The target is a chemoreceptor zinc-binding domain-containing protein from Rhodospirillales.

Target sequence: MDVGRPLLAHAAWLAHLREALYGQGPLTAGMAIADTECELGQWLQRRETAYGHLRAFKELTQIHTRFHRRAAYCLQLVADGRRGEAIAEAEERGELRRLSRLLVSTFHTLQLEAVADPDQRRAFRSLADVGER

Starting nanobody, numbered sequentially rather than by an antibody scheme: QVKLQESGGGLVQPGESLTLSCAVSVRILSFNPLGWYRQAPGKQREMVASIYGNGNTNYLDSVKGRFTVSRDNTKNTVKLQMNSLKPEDTAIYYCNAKRYTRDGQEQYWGQGTQVTVSS

Predicted complex (target, then binder):
């Protein structure tokens, strides 16, 4: 399982969110809540058949939804004139940053679970799975 | 307390137009997105049109090109222009407004306005 591309997509999305906290770029709270529209969200949807039974995959999906909810809340704070509180959420000790770190660590746990899973070893022999990048 | 009130529904013939309006009791800049849902008898409520804080819009595929959502931030209203109405557009139309809190999403709904397109 390659986790590099979805993690890069998450980092890029977080960078766009930080721009939006300062009023830059197009991201709004109503767009941020749509966790299935980002690249990581679409990756999760495409992988549900193969990995959806794994505990780490279920946890990753929940953490990803919580991250987007928190991002939407931060952008709501900006819309309400409370930018300082929104920025605090995105700082190192903020809840948004905590959810991002948890998402990354849960992704690595998923990678370990997928290697150990007998159903995944059978699924990896499928030429259709090998043909997708 | 946030209140939404729809108006503009009615009975029309196929091909005619209607404009729905939603009056919001507070500043609509606090909501993202704002929009319209509909529910026909025996069916689930479905999103028809949404407008986001940045002005971007989203539409149900079957109404694209016929319906237009817009807002007036000074009058705190959201409108749905419905052109080329078809019998399958017959439904109760609901105004919806969303905002986001620390722990989740809040939604507000109007009481609905009936649109009937007679065949």
């Amino acid at each position: 399982m390659d986790v590099g591309r979805p993690l890069l997509a998450h980092a890029a999305w977080l960078a766009h969110l930080r721009e939006a906290l300062y009023g830059q770029g197009p991201l709004t709270a109503g767009m941020a809540i749509a966790d299935t529209e980002c690249e990581l969200g679409q990756w999760l949807q495409r992988r549900e058949t193969a990995y959806g039974h794994l505990r780490a995959f279920k946890e990753l999906t929940q953490i990803h939804t919580r991250f987007h909810r928190r991002a939407a809340y931060c952008l709501q704070l900006v819309a309400d004139g409370r930018r300082g509180e929104a920025i605090a959420e995105a700082e190192e000790r903020g809840e948004l940053r905590r959810l991002s770190r948890l998402l990354v660590s849960t992704f690595h746990t998923l990678q370990l679970e997928a290697v150990a899973d007998p159903d995944q070893r059978r699924a990896f022999r499928s030429l259709a799975d090998v043909g997708e990048r | 307390q946030v209140k939404l009130q729809e108006s503009g529904g009615g009975l029309v013939q196929p091909g005619e137009s209607l404009t729905l309006s939603c009056a919001v009791s507070v500043r609509i800049l606090s909501f993202n997105p704002l929009g319209w849902y509909r529910q026909a008898p025996g069916k689930q409520r479905e999103m028809v049109a949404s407008i986001y804080g940045n002005g971007n819009t989203n539409y149900l595929d079957s109404v694209k090109g016929r319906f237009t959502v817009s807002r007036d931030n000074t009058k705190n209203t959201v409108k749905l222009q419905m052109n080329s109405l078809k019998p399958e557009d017959t439904a109760i139309y609901y105004c919806n407004a969303k905002r986001y809190t620390r722990d989740g999403q809040e939604q507000y709904w109007g009481q609905g306005t009936q649109v009937t397109v007679s065949s």

All structures and effects described here are computed predictions, judged at the binding interface, and none has been measured.

## Mutant 1: position 33

The first mutation is P to I at position 33, in the binder's CDR1, where the proline only grazes the target's G30. For the binder carrying it, the predicted association with the target is disfavored relative to the starting design, which remains the current lead.

No reliable binding pose emerges. Because P33 makes so little contact, its value may lie in its ring, which restricts the backbone and could help shape the loop.

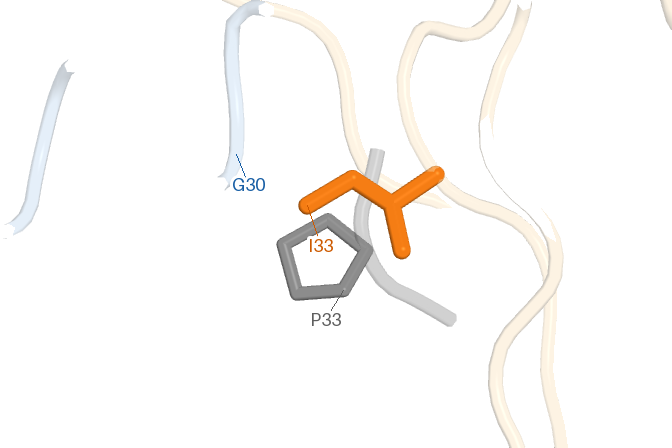
P to I at binder position 33 near target G30, with the old side chain in gray, the new one in orange and the target in blue. Only one of the repeated predictions is pictured each time, with dashes for its possible hydrogen bonds; some don't hold up in repeat predictions, and the text doesn't count them.

## Mutant 2: position 100

This mutant changes Y to M at position 100, in CDR3. The tyrosine packs against the target's A29, G30, I33 and A72, and has a backbone hydrogen bond with Q76. With methionine here, affinity for the target will probably decrease, and the current lead is kept.

The model cannot place this mutant with confidence. In this design, a flexible chain may be a poor substitute for a rigid ring that spans two helical segments of the target.

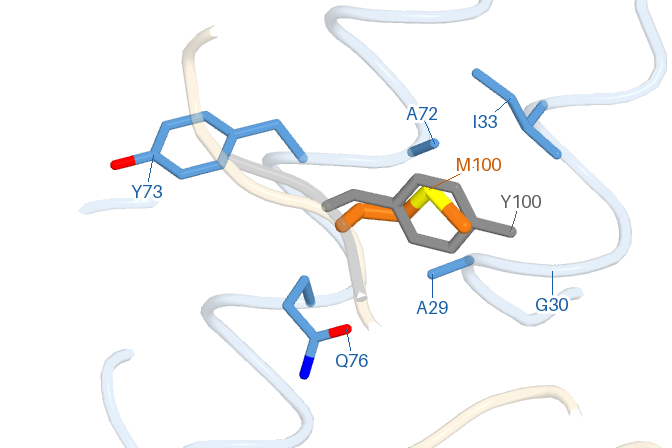
Y to M at binder position 100, with target A29, G30, I33, A72, Y73 and Q76.

## Mutant 3: position 53

In CDR2, the mutation is G to A at position 53, where the glycine lies at the fringe of the target's T28. Given this change, predicted binding drops, so the alanine is not retained.

The pose becomes uncertain, and the contacts do not say why. Glycine can adopt backbone angles that are costly for other residues, and this loop may need that freedom.

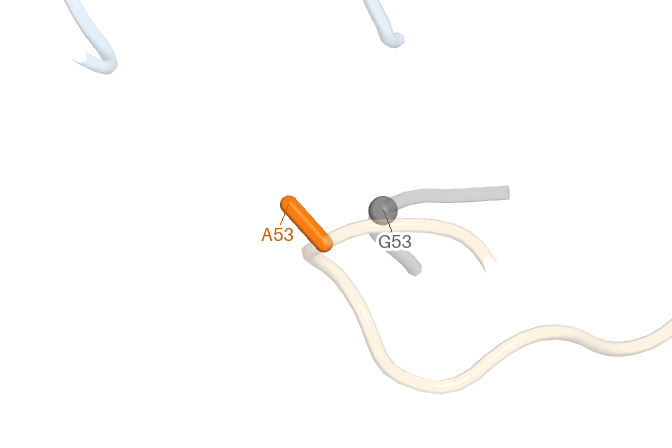
G to A at binder position 53, with no target residue close enough to be drawn.

## Mutant 4: position 99

The next mutation is R to Y at position 99, in CDR3. The arginine rests against the target's Q76 and forms a salt bridge with D80. Should tyrosine be adopted, the target is predicted to be held much more tightly, and this mutant becomes the current lead.

Y99 packs against both Q76 and D80 and hydrogen-bonds to D80. Elsewhere, the binder's S30 gains its own hydrogen bond to D80, and its Y52 reaches the target's M31. An exposed salt bridge is often worth little, since both charges are already well solvated. Replacing the long, charged arginine seems to let the whole interface settle more closely.

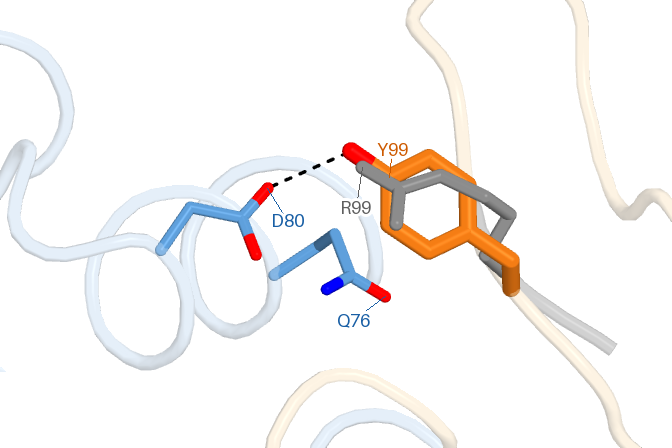
R to Y at binder position 99, with target Q76 and D80.

## Mutant 5: position 32

This mutant changes N to D at position 32, in CDR1. In the current lead, the asparagine hydrogen-bonds to the target's T28 and to the backbone of G30. Under this mutation, computed affinity goes up sharply. The mutant takes over as the current lead, carrying both D32 and Y99.

The aspartate keeps both bonds and adds another to the backbone of the target's A29. A29 and G30 lie at the start of a helix, where backbone NH groups lack partners within the helix and the helix dipole is positive. A carboxylate, with two acceptor oxygens and a negative charge, probably suits this spot better than an amide.

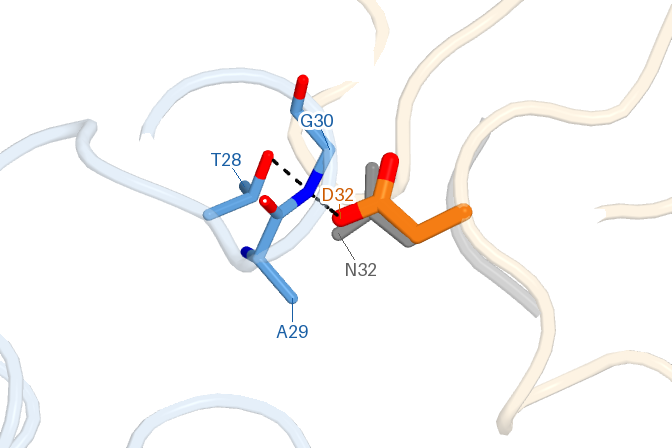
N to D at binder position 32, with target T28, A29 and G30.

## Mutant 6: position 32

The mutation D to A at position 32 replaces the side chain that bonds to the target's T28, A29 and G30 with a methyl group. For this binder, the modelled association is strongly disfavored relative to the current lead, and D32 stays.

Alanine makes only a glancing contact with G30. The binder's Y52 also loses its packing on M31, and Y99 its packing on D80. These wider losses suggest that the aspartate's hydrogen bonds help position the other loops.

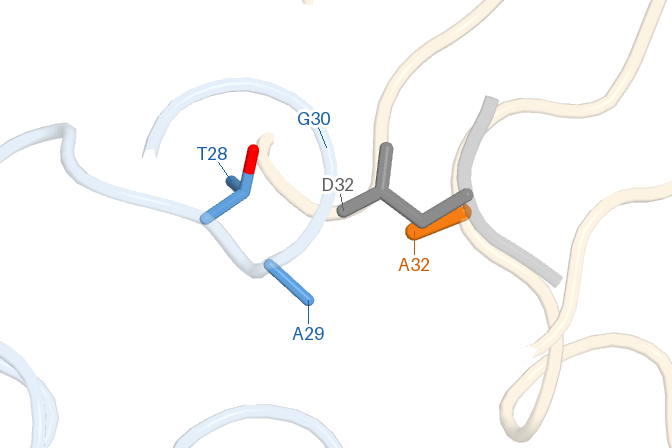
D to A at binder position 32, with target T28, A29 and G30.

## Mutant 7: position 32

With D to I at position 32, a branched hydrocarbon takes the place of the carboxylate at the target's T28, A29 and G30. In that event, affinity will probably decrease steeply, so the current lead stands.

The isoleucine packs against the target's Q76 and A79 instead. The binder's Y52 loses G30 and M31, and its N54 loses a hydrogen bond to the backbone of P26. New nonpolar contact apparently cannot repay the loss of the polar anchor.

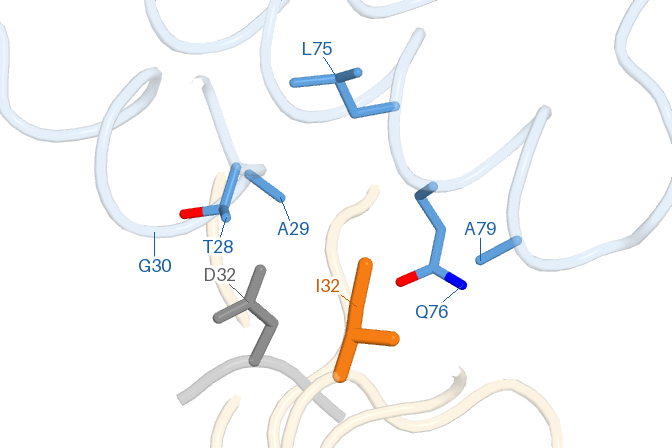
D to I at binder position 32, with target T28, A29, G30, L75, Q76 and A79.

## Mutant 8: position 100

This mutant changes Y to D at position 100, whose ring lies against the target's A29, G30, I33 and A72. Given the aspartate, predicted binding drops a long way, and the tyrosine is retained.

No dependable pose is found. Aspartate is probably too short to cover this nonpolar patch, and burying its charge there would be costly.

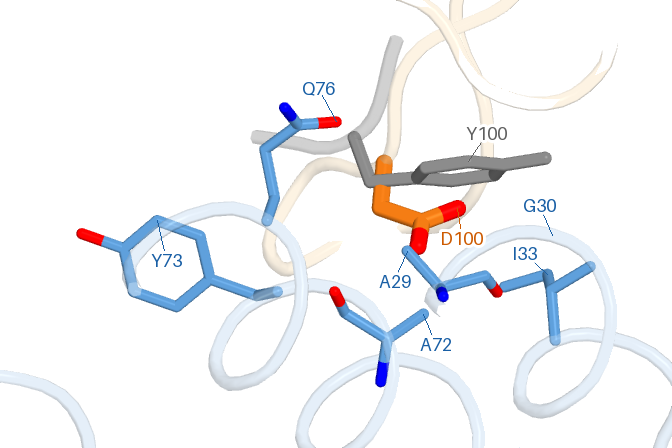
Y to D at binder position 100, laid onto the earlier design's pose, with target A29, G30, I33, A72, Y73 and Q76.

## Mutant 9: position 100

The mutation Y to M at position 100 now comes in the presence of D32 and Y99, with the tyrosine still covering the target's A29, G30, I33 and A72. Should it be adopted, the target is expected to be held about equally tightly. The current lead is unchanged.

Methionine packs against the target's I33, R69, A72, Y73 and Q76 and preserves the backbone hydrogen bond, although the binder's R102 loses its packing on target R70. The same mutation lowered predicted binding in the starting design. A better-anchored interface may give a flexible side chain the chance to find other contacts, so a result in one background need not transfer to another.

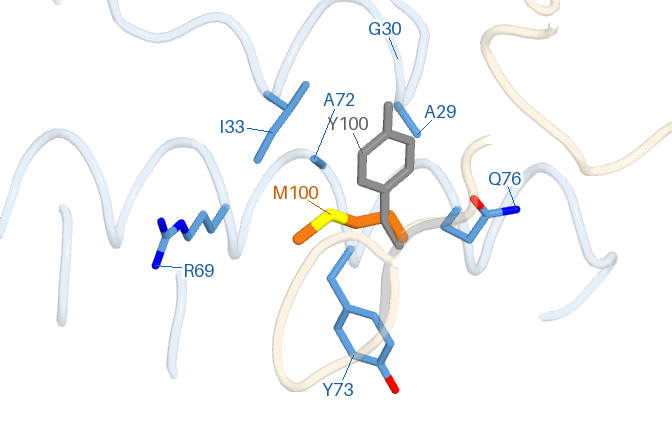
Y to M at binder position 100, with target A29, G30, I33, R69, A72, Y73 and Q76.

## Mutant 10: position 33

Here the mutation is P to R at position 33, where the binder's proline just brushes the target's G30. Under this change, predicted affinity goes down markedly, and P33 stays.

The model gives no trustworthy pose. Arginine removes the backbone restraint and adds bulk and charge beside D32, any of which could disturb that anchor.

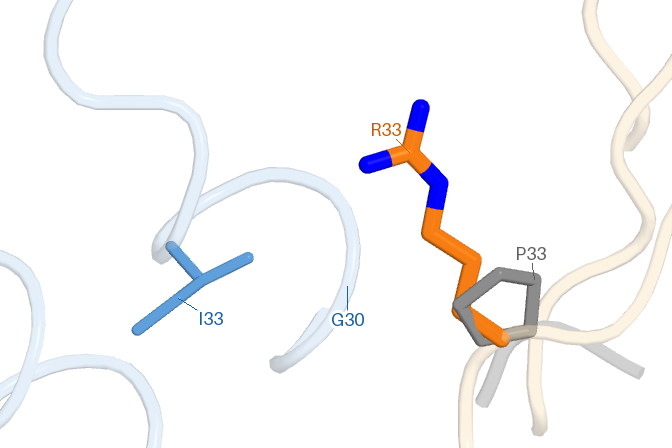
P to R at binder position 33, with target G30 and I33.

## Mutant 11: position 54

This mutant changes N to D at position 54, in CDR2. The asparagine packs on the target's T28 and hydrogen-bonds to the backbone of P26. With aspartate, the computed association is disfavored relative to the current lead, which is kept.

D54 packs against T28 and M31, but the bond to P26 is gone. A proline within a chain has no backbone NH and offers only a carbonyl, so its partner must donate a hydrogen. Asparagine can, while ionized aspartate cannot. This probably explains why the exchange that helps at position 32 hurts here.

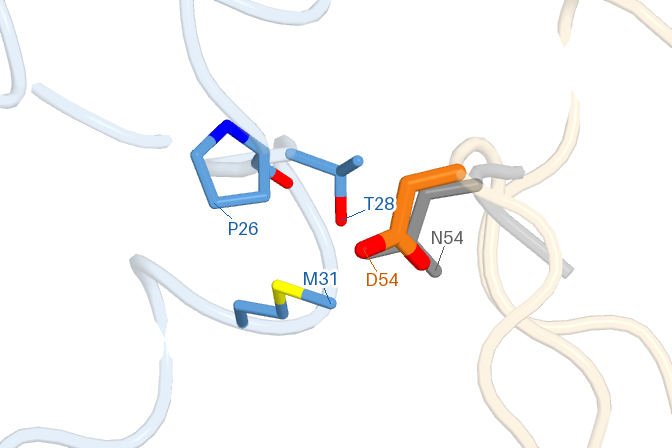
N to D at binder position 54, with target P26, T28 and M31.

## Mutant 12: position 52

Also in CDR2, the mutation Y to E at position 52 replaces a ring that lies on the target's G30 and M31. With this change, affinity will probably decrease greatly, so it is not carried forward.

Glutamate keeps only a faint contact with M31. Glycine leaves a flat surface that an aromatic ring can cover, and a narrow, charged side chain likely does this poorly.

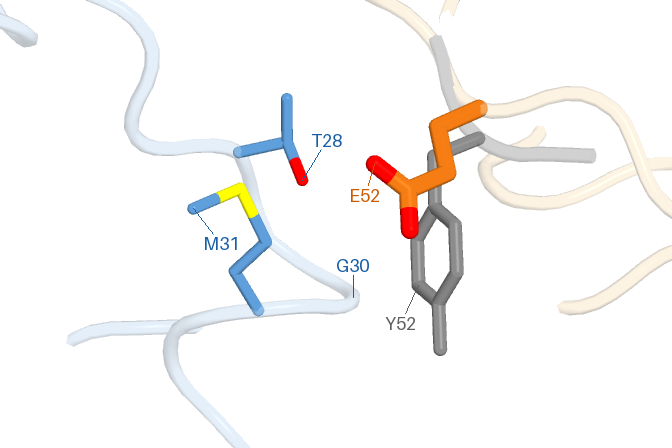
Y to E at binder position 52, with target T28, G30 and M31.

## Mutant 13: position 100

The mutation Y to R at position 100 again replaces the ring on the target's A29, G30, I33 and A72. Given arginine, modelled binding drops substantially, and the current lead remains.

R100 packs against A29, I33, A72 and Q76 and keeps the backbone hydrogen bond, so contacts alone do not explain the loss. Charge may do so, since this patch is largely nonpolar and lies near the target's R69 and R70.

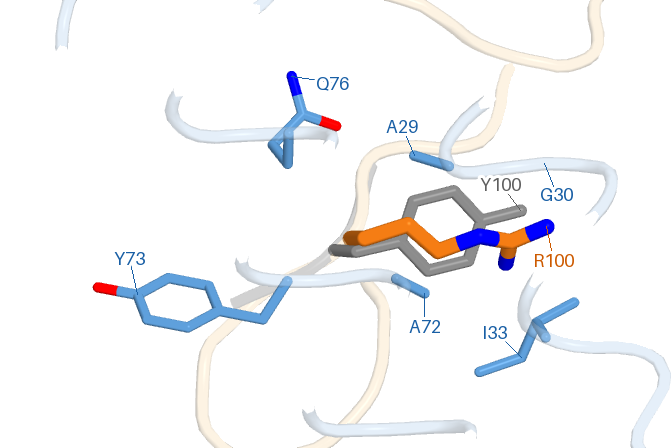
Y to R at binder position 100, with target A29, G30, I33, A72, Y73 and Q76.

## Mutant 14: position 100

This mutant changes Y to H at position 100, putting a smaller ring at the same patch of target A29, G30, I33 and A72. Should histidine be adopted, the target is predicted to be held about as tightly as before. The current lead keeps its tyrosine.

Histidine touches the same target residues as arginine did, including the backbone bond with Q76, yet fares much better. It is mostly uncharged at neutral pH, which supports the inference that this site accepts several sizeable, neutral side chains.

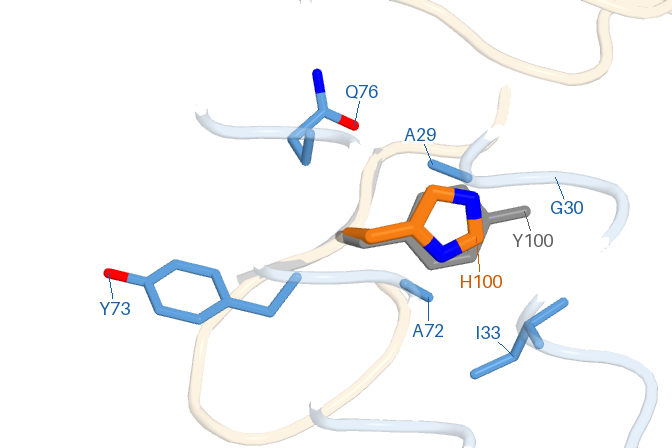
Y to H at binder position 100, with target A29, G30, I33, A72, Y73 and Q76.

## Mutant 15: position 33

The mutation P to I at position 33 is now made alongside D32 and Y99, with the proline still only skimming the target's G30. Under it, computed affinity goes down sharply, and the proline is kept.

As in the starting design, no reliable pose results. The improved interface does not rescue this mutation, consistent with a structural role for P33.

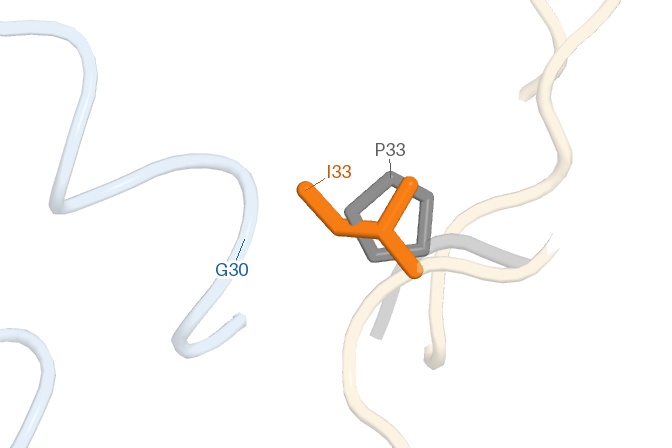
P to I at binder position 33, laid onto the earlier design's pose, with target G30.

## Mutant 16: position 99

This mutant changes Y to M at position 99, where the tyrosine packs against the target's Q76 and D80 and hydrogen-bonds to D80. For the binder carrying methionine, the predicted association is on par with the current lead, which stays in place.

M99 packs only on Q76. The tyrosine's bond to D80 therefore seems dispensable, and the earlier gain may owe more to replacing arginine with a bulky, neutral residue.

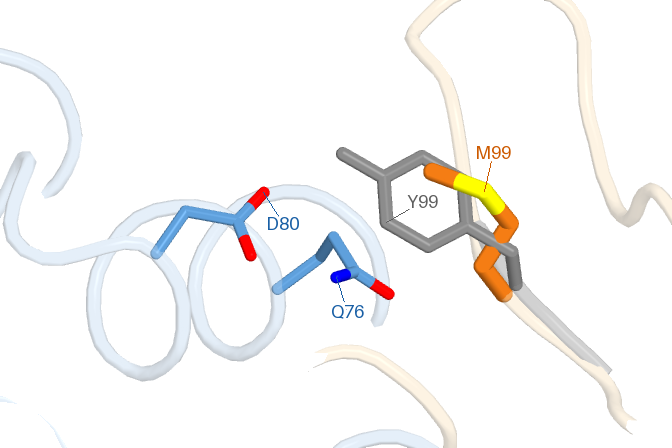
Y to M at binder position 99, with target Q76 and D80.

## What the target asks of a binder

The best design carries R to Y at position 99 and N to D at position 32. It has a confidently modelled interface and is predicted to bind far better than the starting nanobody.

Final sequence: QVKLQESGGGLVQPGESLTLSCAVSVRILSFDPLGWYRQAPGKQREMVASIYGNGNTNYLDSVKGRFTVSRDNTKNTVKLQMNSLKPEDTAIYYCNAKYYTRDGQEQYWGQGTQVTVSS

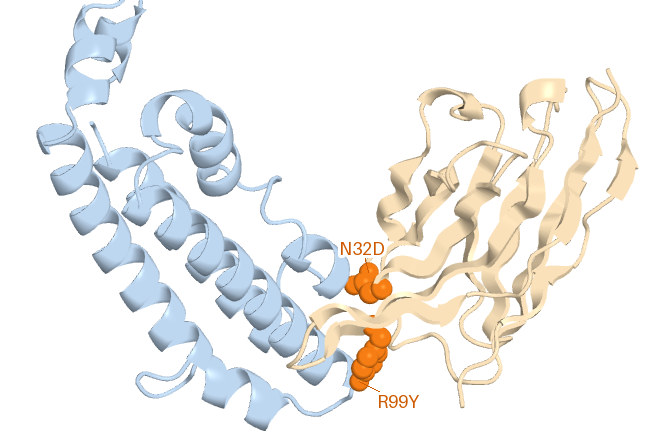
The final complex, with the target in pale blue, the binder in pale orange and the side chains that differ from the start as orange spheres.

The predictions favor an aspartate at binder position 32, accepting hydrogen bonds where the target's T28 leads into a helix. In CDR2, they favor a ring at 52 over target G30 and M31, and a hydrogen-bond donor at 54 for P26. In CDR3, they favor sizeable, neutral side chains: tyrosine or methionine at 99 against Q76, and tyrosine at 100 against the patch around I33 and A72, with histidine or methionine comparable in the improved design. The binder's S30 and R102 also contact the target, but neither was varied.

The predictions argue against nonpolar residues at binder position 32 and against the charged residues tried at 52, 54, 99 and 100. They also favor leaving the binder's P33 and G53 alone, since both make little contact with the target yet every replacement tried leaves the pose uncertain.